A nanobody against a halobacterial DUF7344 protein

The target is a DUF7344 domain-containing protein from Halobacteria, and the sequence used may be one domain of it: MPRPQSPTLDVETIHTLLSSGTRRAVLESLRTVDRTTPKELSRQIASSEHNYRTADAGSTTRRSVSIALVHNHLPRLDAHDVVDYRHQDGVVMPGANFDDLESFLERLEHRE

Its site is mostly helical, with some loop residues, and mixes charged, polar and nonpolar side chains.

The binder starts as this nanobody: EVQLVESGGGLVQAGGSLRLSCVASGISISNHSMAWYRQPPGNERDWVATIEGGELYYADSVKGRFTVSRDNAKNTLYLQMNSLEPEDTATYYCWDFRNDIWGQGTLVTVSS

Co-folded model of the target and the binder:
Amino acid sequence: MPRPQSPTLDVETIHTLLSSGTRRAVLESLRTVDRTTPKELSRQIASSEHNYRTADAGSTTRRSVSIALVHNHLPRLDAHDVVDYRHQDGVVMPGANFDDLESFLERLEHRE
Amino acid sequence: EVQLVESGGGLVQAGGSLRLSCVASGISISNHSMAWYRQPPGNERDWVATIEGGELYYADSVKGRFTVSRDNAKNTLYLQMNSLEPEDTATYYCWDFRNDIWGQGTLVTVSS
């Protein structure tokens, strides 16, 4: 479990991070496993995103998702400490702010 | 069946106004967290505004120009958009956090 001194997420950051279906899928994957990789994430995301692919199916879609994960989504989540993205070995794990973002999303999904 | 249907989009000149509607059917949305997102051409969905438990949240780019509201009697979420700018051009989607349901979107085009 990471223990960094991270800034808390503000409301705009939370909504910005949640605006991407790709980033929400990363959160969903890490809800069920403690670690994953960009390759595994791209496989899961490409298989569930047939609404994006219109004419493009298969490995090209996975490659596009993998590029976006590695160069955009995972670094952005890592910068806000939502995930720990260890570029050297490609491991993605929940970060210090993962539980806070997930709890915010769950509160929005359910009423108490 | 449960669905959200957006309407009210169209072509408008910069400085103009539009009001978008999101009509829910099959469920009541009176106590749901609901949001508006927008997807500019070729880009990811960006958060616009959220209504949750009586609280209203806005992205910095729209604050003061856009107002989200809900009419429980009509089971409808609204987005009043004033002082529109070309960068507001996007397909606008409503989202029900509880059911994880998106509408089909309504296109807003702001011309200079």
């Amino acid at each position: 479990m990471p223990r960094p001194q991270s800034p808390t997420l503000d409301v705009e950051t939370i909504h910005t991070l949640l605006s991407s279906g790709t980033r929400r899928a990363v959160l969903e994957s890490l809800r069920t496993v403690d670690r994953t990789t960009p390759k595994e994430l791209s496989r899961q995301i490409a298989s569930s995103e047939h609404n994006y692919r219109t004419a493009d199916a298969g490995s090209t879609t996975r490659r596009s998702v993998s590029i976006a994960l590695v160069h955009n989504h995972l670094p952005r989540l890592d910068a806000h400490d939502v995930v720990d993205y260890r570029h050297q070995d490609g491991v993605v794990m929940p970060g210090a702010n993962f539980d806070d973002l997930e709890s915010f999303l769950e509160r929005l999904e359910h009423r108490e | 069946e449960v669905q959200l249907v957006e309407s009210g989009g169209g072509l408008v000149q910069a400085g103009g106004s539009l009001r978008l509607s999101c009509v829910a059917s099959g469920i009541s949305i009176s106590n749901h967290s609901m949001a508006w997102y927008r997807q500019p051409p070729g880009n990811e969905r960006d958060w616009v505004a959220t209504i949750e438990g009586g609280e209203l949240y806005y992205a910095d780019s729209v604050k003061g120009r856009f107002t989200v509201s809900r009419d429980n009697a009509k089971n409808t979420l609204y987005l009043q958009m004033n002082s529109l700018e070309p960068e507001d051009t996007a397909t606008y989607y409503c989202w029900d956090f509880r059911n994880d349901i998106w509408g089909q979107g309504t296109l807003v085009t702001v011309s200079s």

Numbering runs sequentially along each chain rather than following an antibody scheme. Structures and outcomes alike are computed, not measured in an assay. Each design makes one or two swaps in the baseline, the best design so far.

F97L/R98K, in CDR3, is predicted to diminish binding. In the starting nanobody, Phe97 rests against target Leu108 and Glu109, while Arg98 only grazes that region. The variant cannot be placed reliably, so its contacts are unknown, though losing the aromatic ring is a plausible cost.

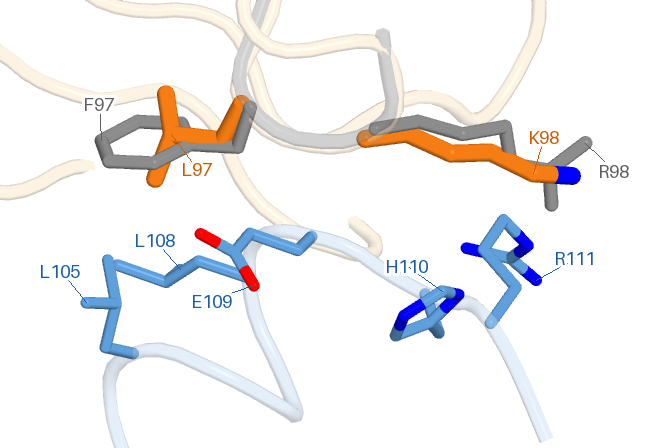
F97L/R98K is laid onto the earlier design's pose near target Leu108, Glu109 and Arg111, with old side chains gray, new ones orange and target residues blue. Throughout, dashed lines are the polar contacts of just the one model drawn; some don't hold up in repeat predictions, and the text doesn't count them.

H32Y/Y57M is predicted to boost binding and becomes the baseline. Binder position 32, in CDR1, makes no lasting contact before or after. In CDR2, Tyr57 touches target Val11, and Met57 reaches Phe104 as well. A flexible nonpolar chain may fit this patch better, although neither swap is tested alone.

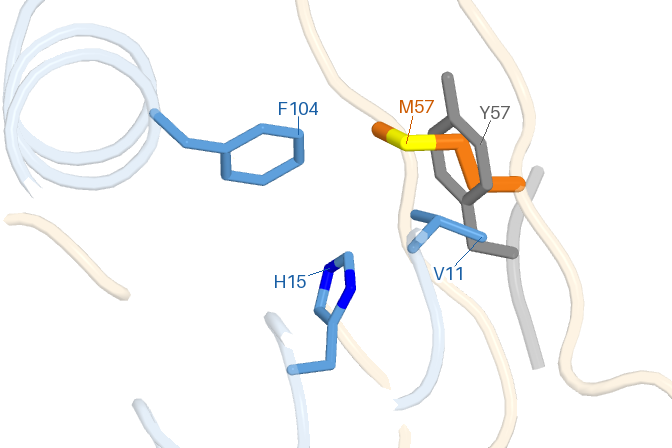
Y57M is shown with target Val11, His15 and Phe104.

With T50K, in CDR2, predicted affinity falls. Lysine, like threonine, lies against target His15 and hydrogen-bonds to it, but the binder shifts. New bonds form to target Thr16 and Arg111, while binder Ser33 and Glu52 lose hold of Leu108. The longer, charged chain seems to fit only by displacing other contacts.

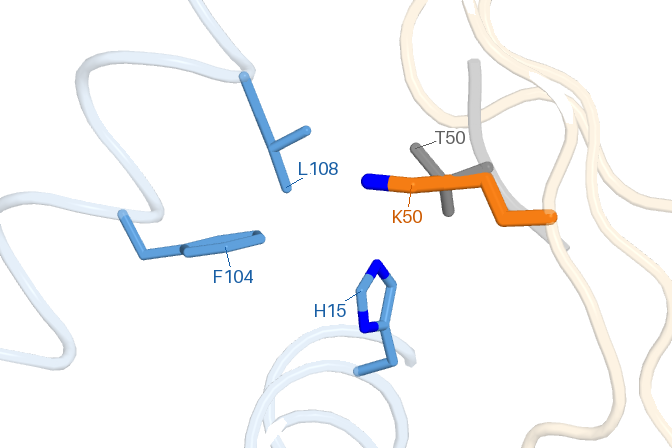
T50K is shown with target His15, Phe104 and Leu108.

F97K is predicted to bind far worse. The binder's Phe97 lies against target Leu108, whereas the lysine variant has no dependable modelled position. This single swap suggests that a charged chain is a poor substitute for a ring on that nonpolar surface.

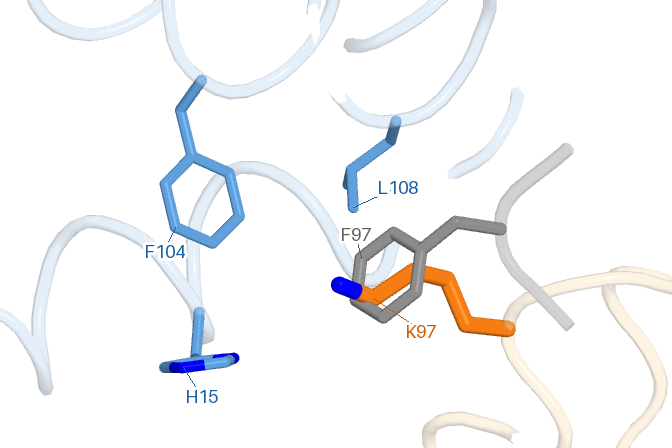
F97K appears beside target His15, Phe104 and Leu108.

D100L, in CDR3, raises predicted affinity and is carried forward. Asp100 forms a salt bridge with target Arg24; leucine instead nestles against target Arg24 and Tyr52. The binder's Phe97 backbone gains a hydrogen bond to Arg24, and its Trp95 loses contact with that arginine. Arginine offers a hydrocarbon stem as well as a charge, and covering it may be worth more here than pairing charges.

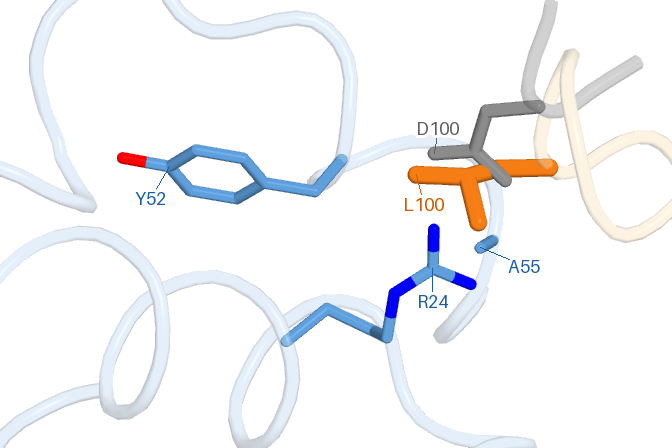
D100L is shown with target Arg24, Tyr52 and Ala55.

E52N/G54E, in CDR2, is predicted to bind better and gives the next baseline. Glu52 has a salt bridge to target Arg107 and leans on Leu108, yet Asn52 scarcely reaches either. Binder position 54 holds no stable contact in either form. The backbone of binder Asp60 gains a hydrogen bond to target Glu12, but the contacts do not readily explain the improvement.

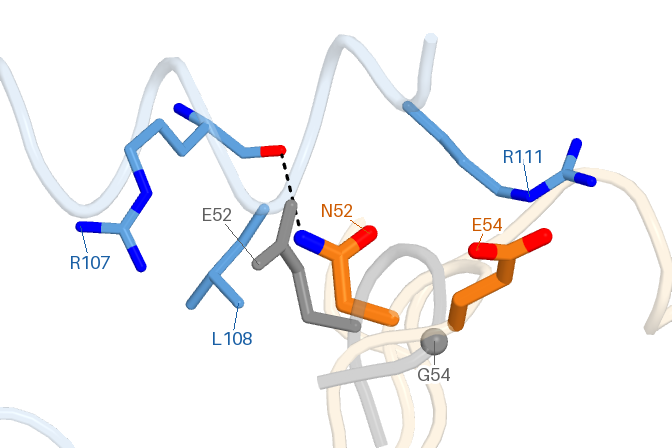
E52N/G54E appears with target Arg107, Leu108 and Arg111.

W95Y/N99G, in CDR3, leaves predicted binding about the same, so the baseline stands. Trp95 sits against target Ser19 and Ala55; tyrosine instead hydrogen-bonds to Arg24 and the Leu18 backbone. Binder Trp102 loses its contact with Ala55, and position 99 stays unengaged. The polar bonds may offset the lost packing.

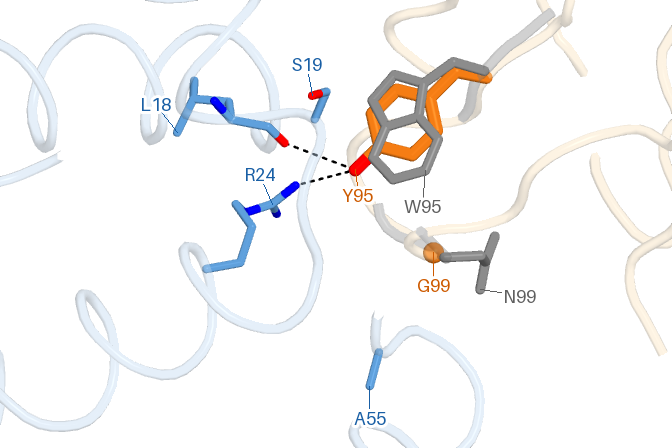
W95Y/N99G is shown with target Leu18, Ser19, Arg24 and Ala55.

Predicted affinity also holds steady with N31T/W95Y. Tyr95 makes the same two hydrogen bonds, and binder Trp102 again parts from target Ala55. In CDR1, either residue at position 31 merely brushes target Arg111.

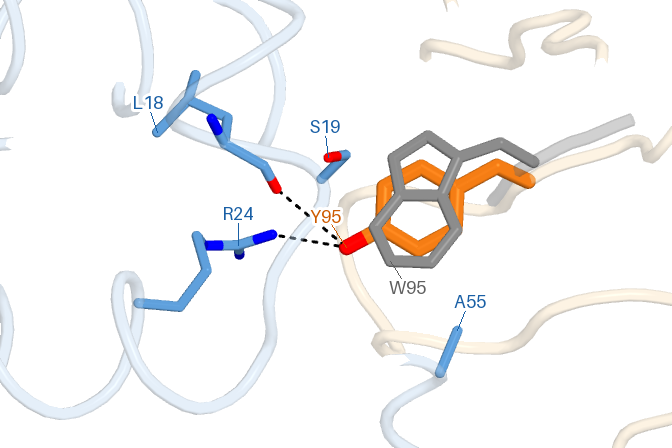
W95Y appears beside target Leu18, Ser19, Arg24 and Ala55.

W95Y alone makes little difference to predicted binding and is not kept. Packing against target Ser19 and Ala55 gives way to a hydrogen bond with Arg24. With no second swap to obscure it, the exchange appears to be an even one.

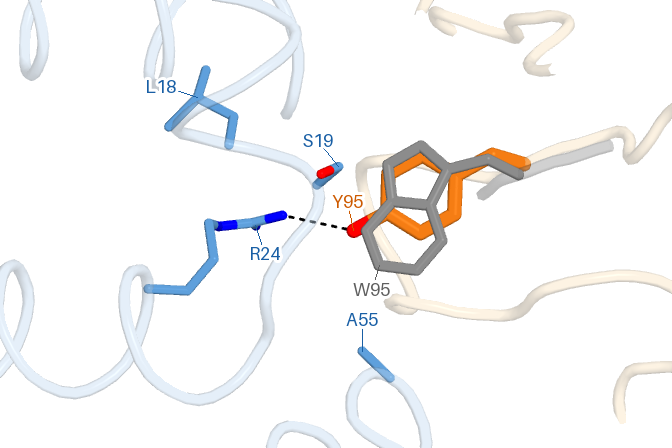
W95Y is shown among target Leu18, Ser19, Arg24 and Ala55.

S28N/N31T is predicted to bind about as well as the baseline. Position 28 has no persistent partner, and position 31 still only skims target Arg111. These CDR1 positions are probably too peripheral for such mild swaps to matter.

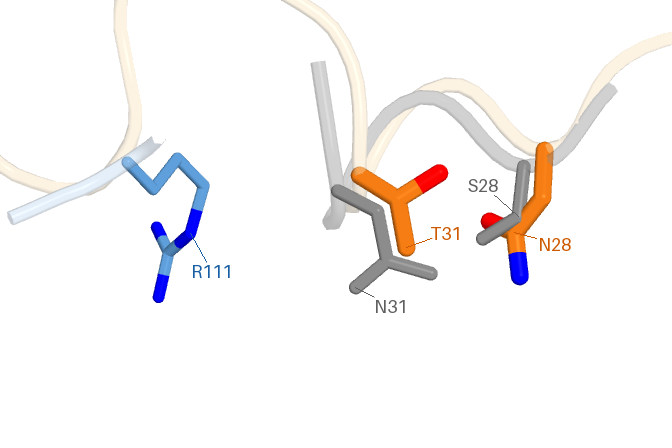
S28N/N31T is shown with target Arg111.

T50Q/L100H is predicted to diminish binding sharply. In the baseline, Thr50 hydrogen-bonds to target His15 and Leu100 covers Arg24; the variant's placement is too uncertain for comparison. Glutamine may crowd the first site and histidine may be too polar for the second, but their effects cannot be separated.

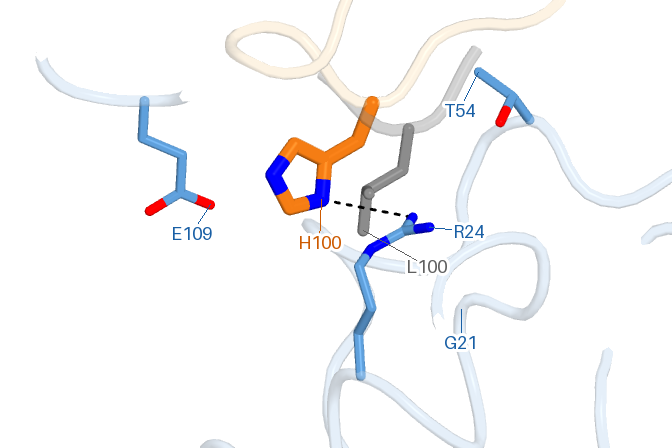
L100H appears with target Gly21, Arg24, Thr54 and Glu109.

S33G, in CDR1, leaves predicted affinity essentially unchanged. Ser33 touches target Leu108 and hydrogen-bonds to its backbone, and glycine makes such a bond through its own backbone. Binder Asn52 and Phe97 gain contacts with target Leu108 and Leu18, respectively, perhaps compensating for the missing side chain.

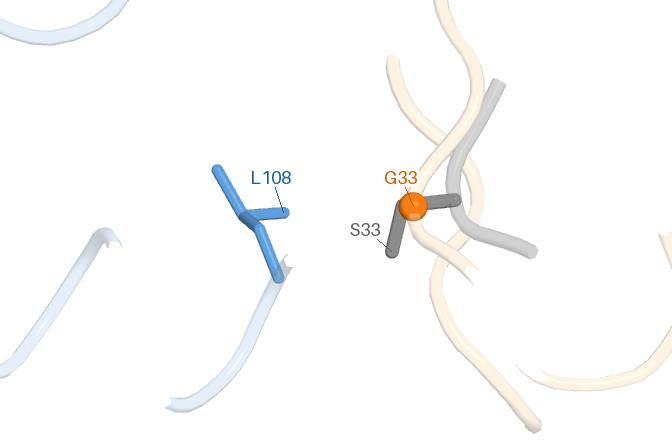
S33G is shown with target Leu108.

S30E/A59K is predicted to bind much as the baseline does. In CDR2, Lys59 forms a salt bridge with target Glu12, which alanine hardly reaches. In CDR1, Glu30 loses the backbone hydrogen bond that serine makes to target Arg111. Gain and loss may cancel, or both may be small.

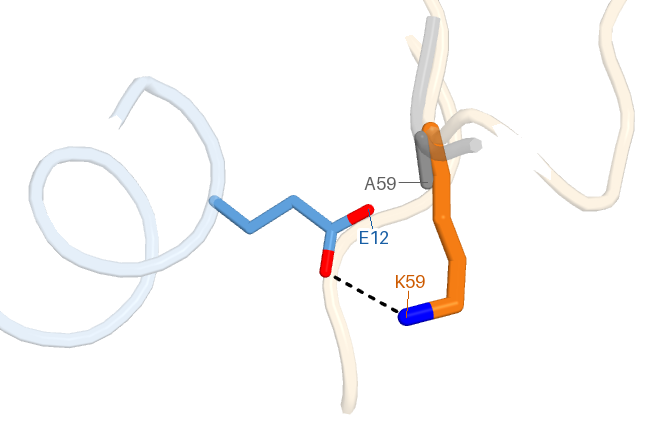
A59K is shown with target Glu12.

With A59R/R98Y, predicted affinity again stays level. Arg59 pairs with target Glu12, while position 98 gives up a faint contact with Glu109. Binder Trp47 gains a hydrogen bond to target His15, and Asn52 meets Leu108. Neither design that bridges to Glu12 advances, possibly because water competes for these charges.

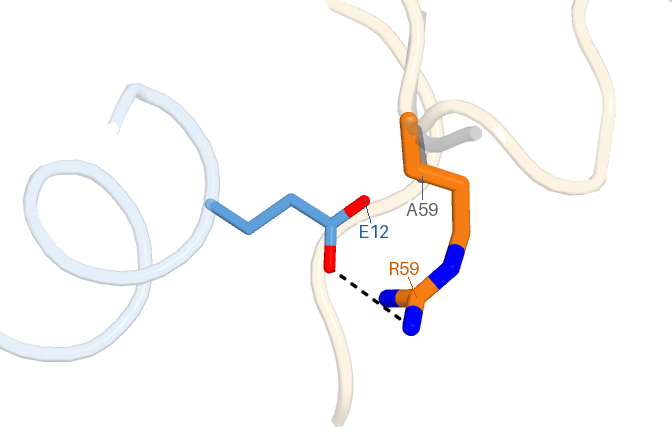
A59R appears beside target Glu12.

N52Y/L100E is predicted to bind worse. The new tyrosine lies against target Arg107 and Glu112. Glu100 keeps contact with target Arg24 and adds a salt bridge, but sits near the like charge of Glu109. Binder Met57, Asp60 and Trp95 lose contacts with target Phe104, Glu12 and Ser19, respectively. Repulsion, added bulk or both could be responsible.

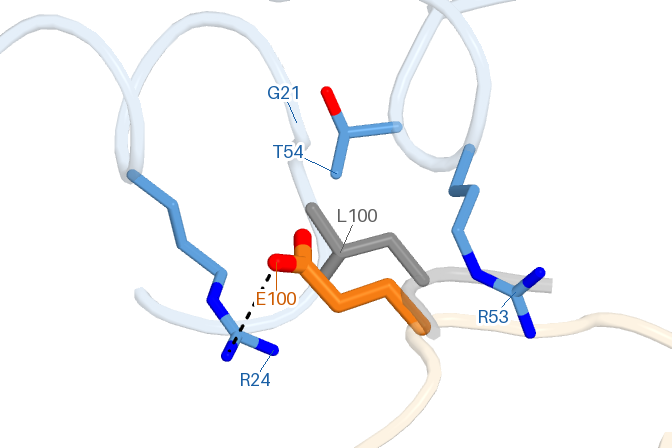
L100E is shown with target Gly21, Arg24, Arg53 and Thr54.

N31T on its own has no appreciable effect on predicted binding. Threonine, like asparagine, sits at the edge of contact with target Arg111. Binder Asn52 picks up a contact with target Leu108, without evident benefit.

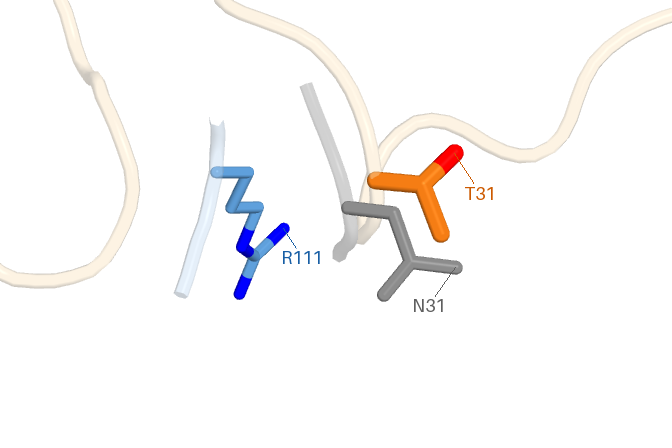
N31T is shown with target Arg111.

For S33L/E55W, predicted affinity falls. Leu33 still touches target Leu108 but lacks serine's hydrogen bond to its backbone, which binder Asn52 now bonds instead. In CDR2, Trp55 reaches target Arg111, where glutamate has no regular partner. Binder Phe97 loses contact with Leu108, perhaps crowded out by the new leucine, although either swap could contribute.

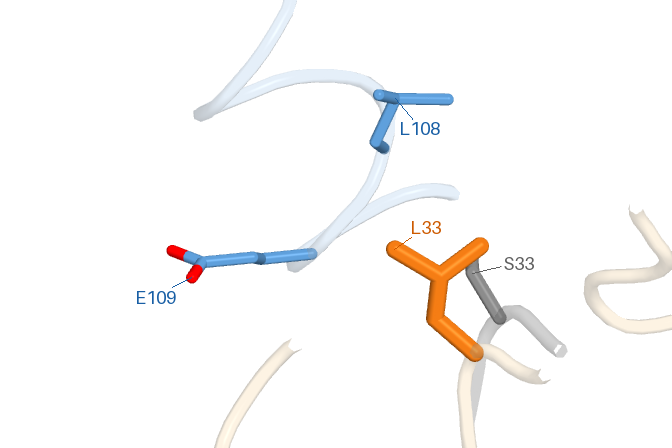
S33L appears with target Leu108 and Glu109.

F97Y/L100S is predicted to bind much worse. Tyr97 retains the contacts of phenylalanine and adds a hydrogen bond to target His15, while Ser100 hydrogen-bonds to Arg24 instead of covering it. Binder Thr50 and Met57 lose their packing against target His15 and Phe104, respectively. The added hydroxyls apparently fail to repay the lost packing, but neither can be blamed alone.

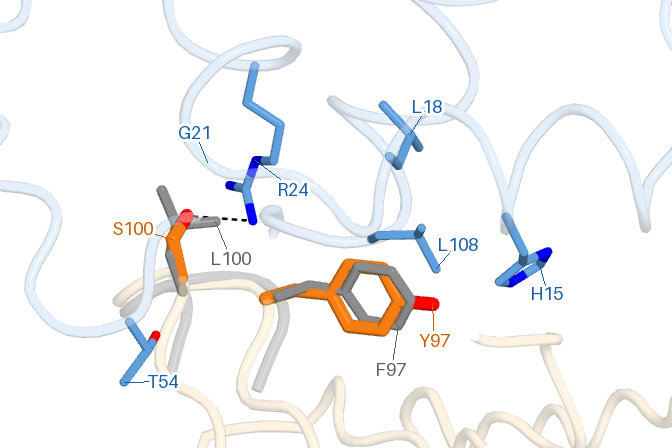
F97Y/L100S is shown with target His15, Leu18, Arg24 and Leu108.

The best design carries H32Y/E52N/G54E/Y57M/D100L and is predicted to bind far better than the starting nanobody, with a confidently modelled interface. Its sequence is: EVQLVESGGGLVQAGGSLRLSCVASGISISNYSMAWYRQPPGNERDWVATINGEELMYADSVKGRFTVSRDNAKNTLYLQMNSLEPEDTATYYCWDFRNLIWGQGTLVTVSS

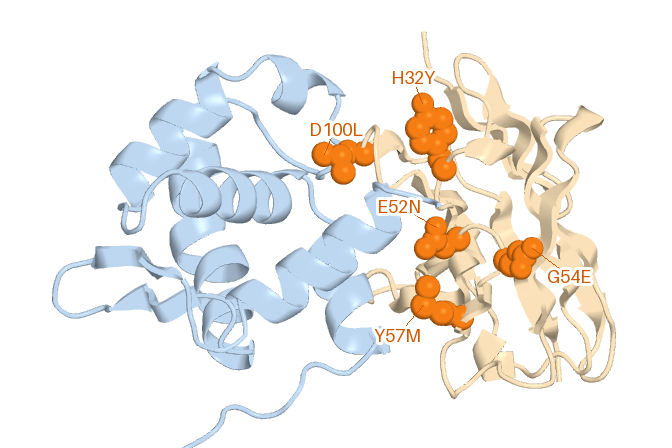
The whole final complex shows the target in pale blue and the binder in pale orange, with side chains that differ from the start as orange spheres.

The predictions favor a binder that covers the target's His15, Phe104, Leu108 and Arg24 with mostly nonpolar side chains. That means phenylalanine at binder position 97, leucine at 100 and probably methionine at 57, with a compact threonine at 50 bonding to His15. A small residue at 33, serine or glycine, preserves a hydrogen bond to the Leu108 backbone. Asn52 and Glu54 are favored as a pair, for unclear reasons, and position 95 accepts tryptophan or tyrosine. The binder's framework also contributes through Tyr37, Glu44, Trp47, Asp60 and Trp102, none of which is varied here.

The predictions disfavor lysine at binder positions 50 and 97. Paired swaps also argue, less directly, against bulk at 33, leucine or tyrosine at 97, and polar or charged residues at 100. Extra salt bridges and hydrogen bonds bring no dependable predicted gain, so keeping the nonpolar packing intact appears to matter more.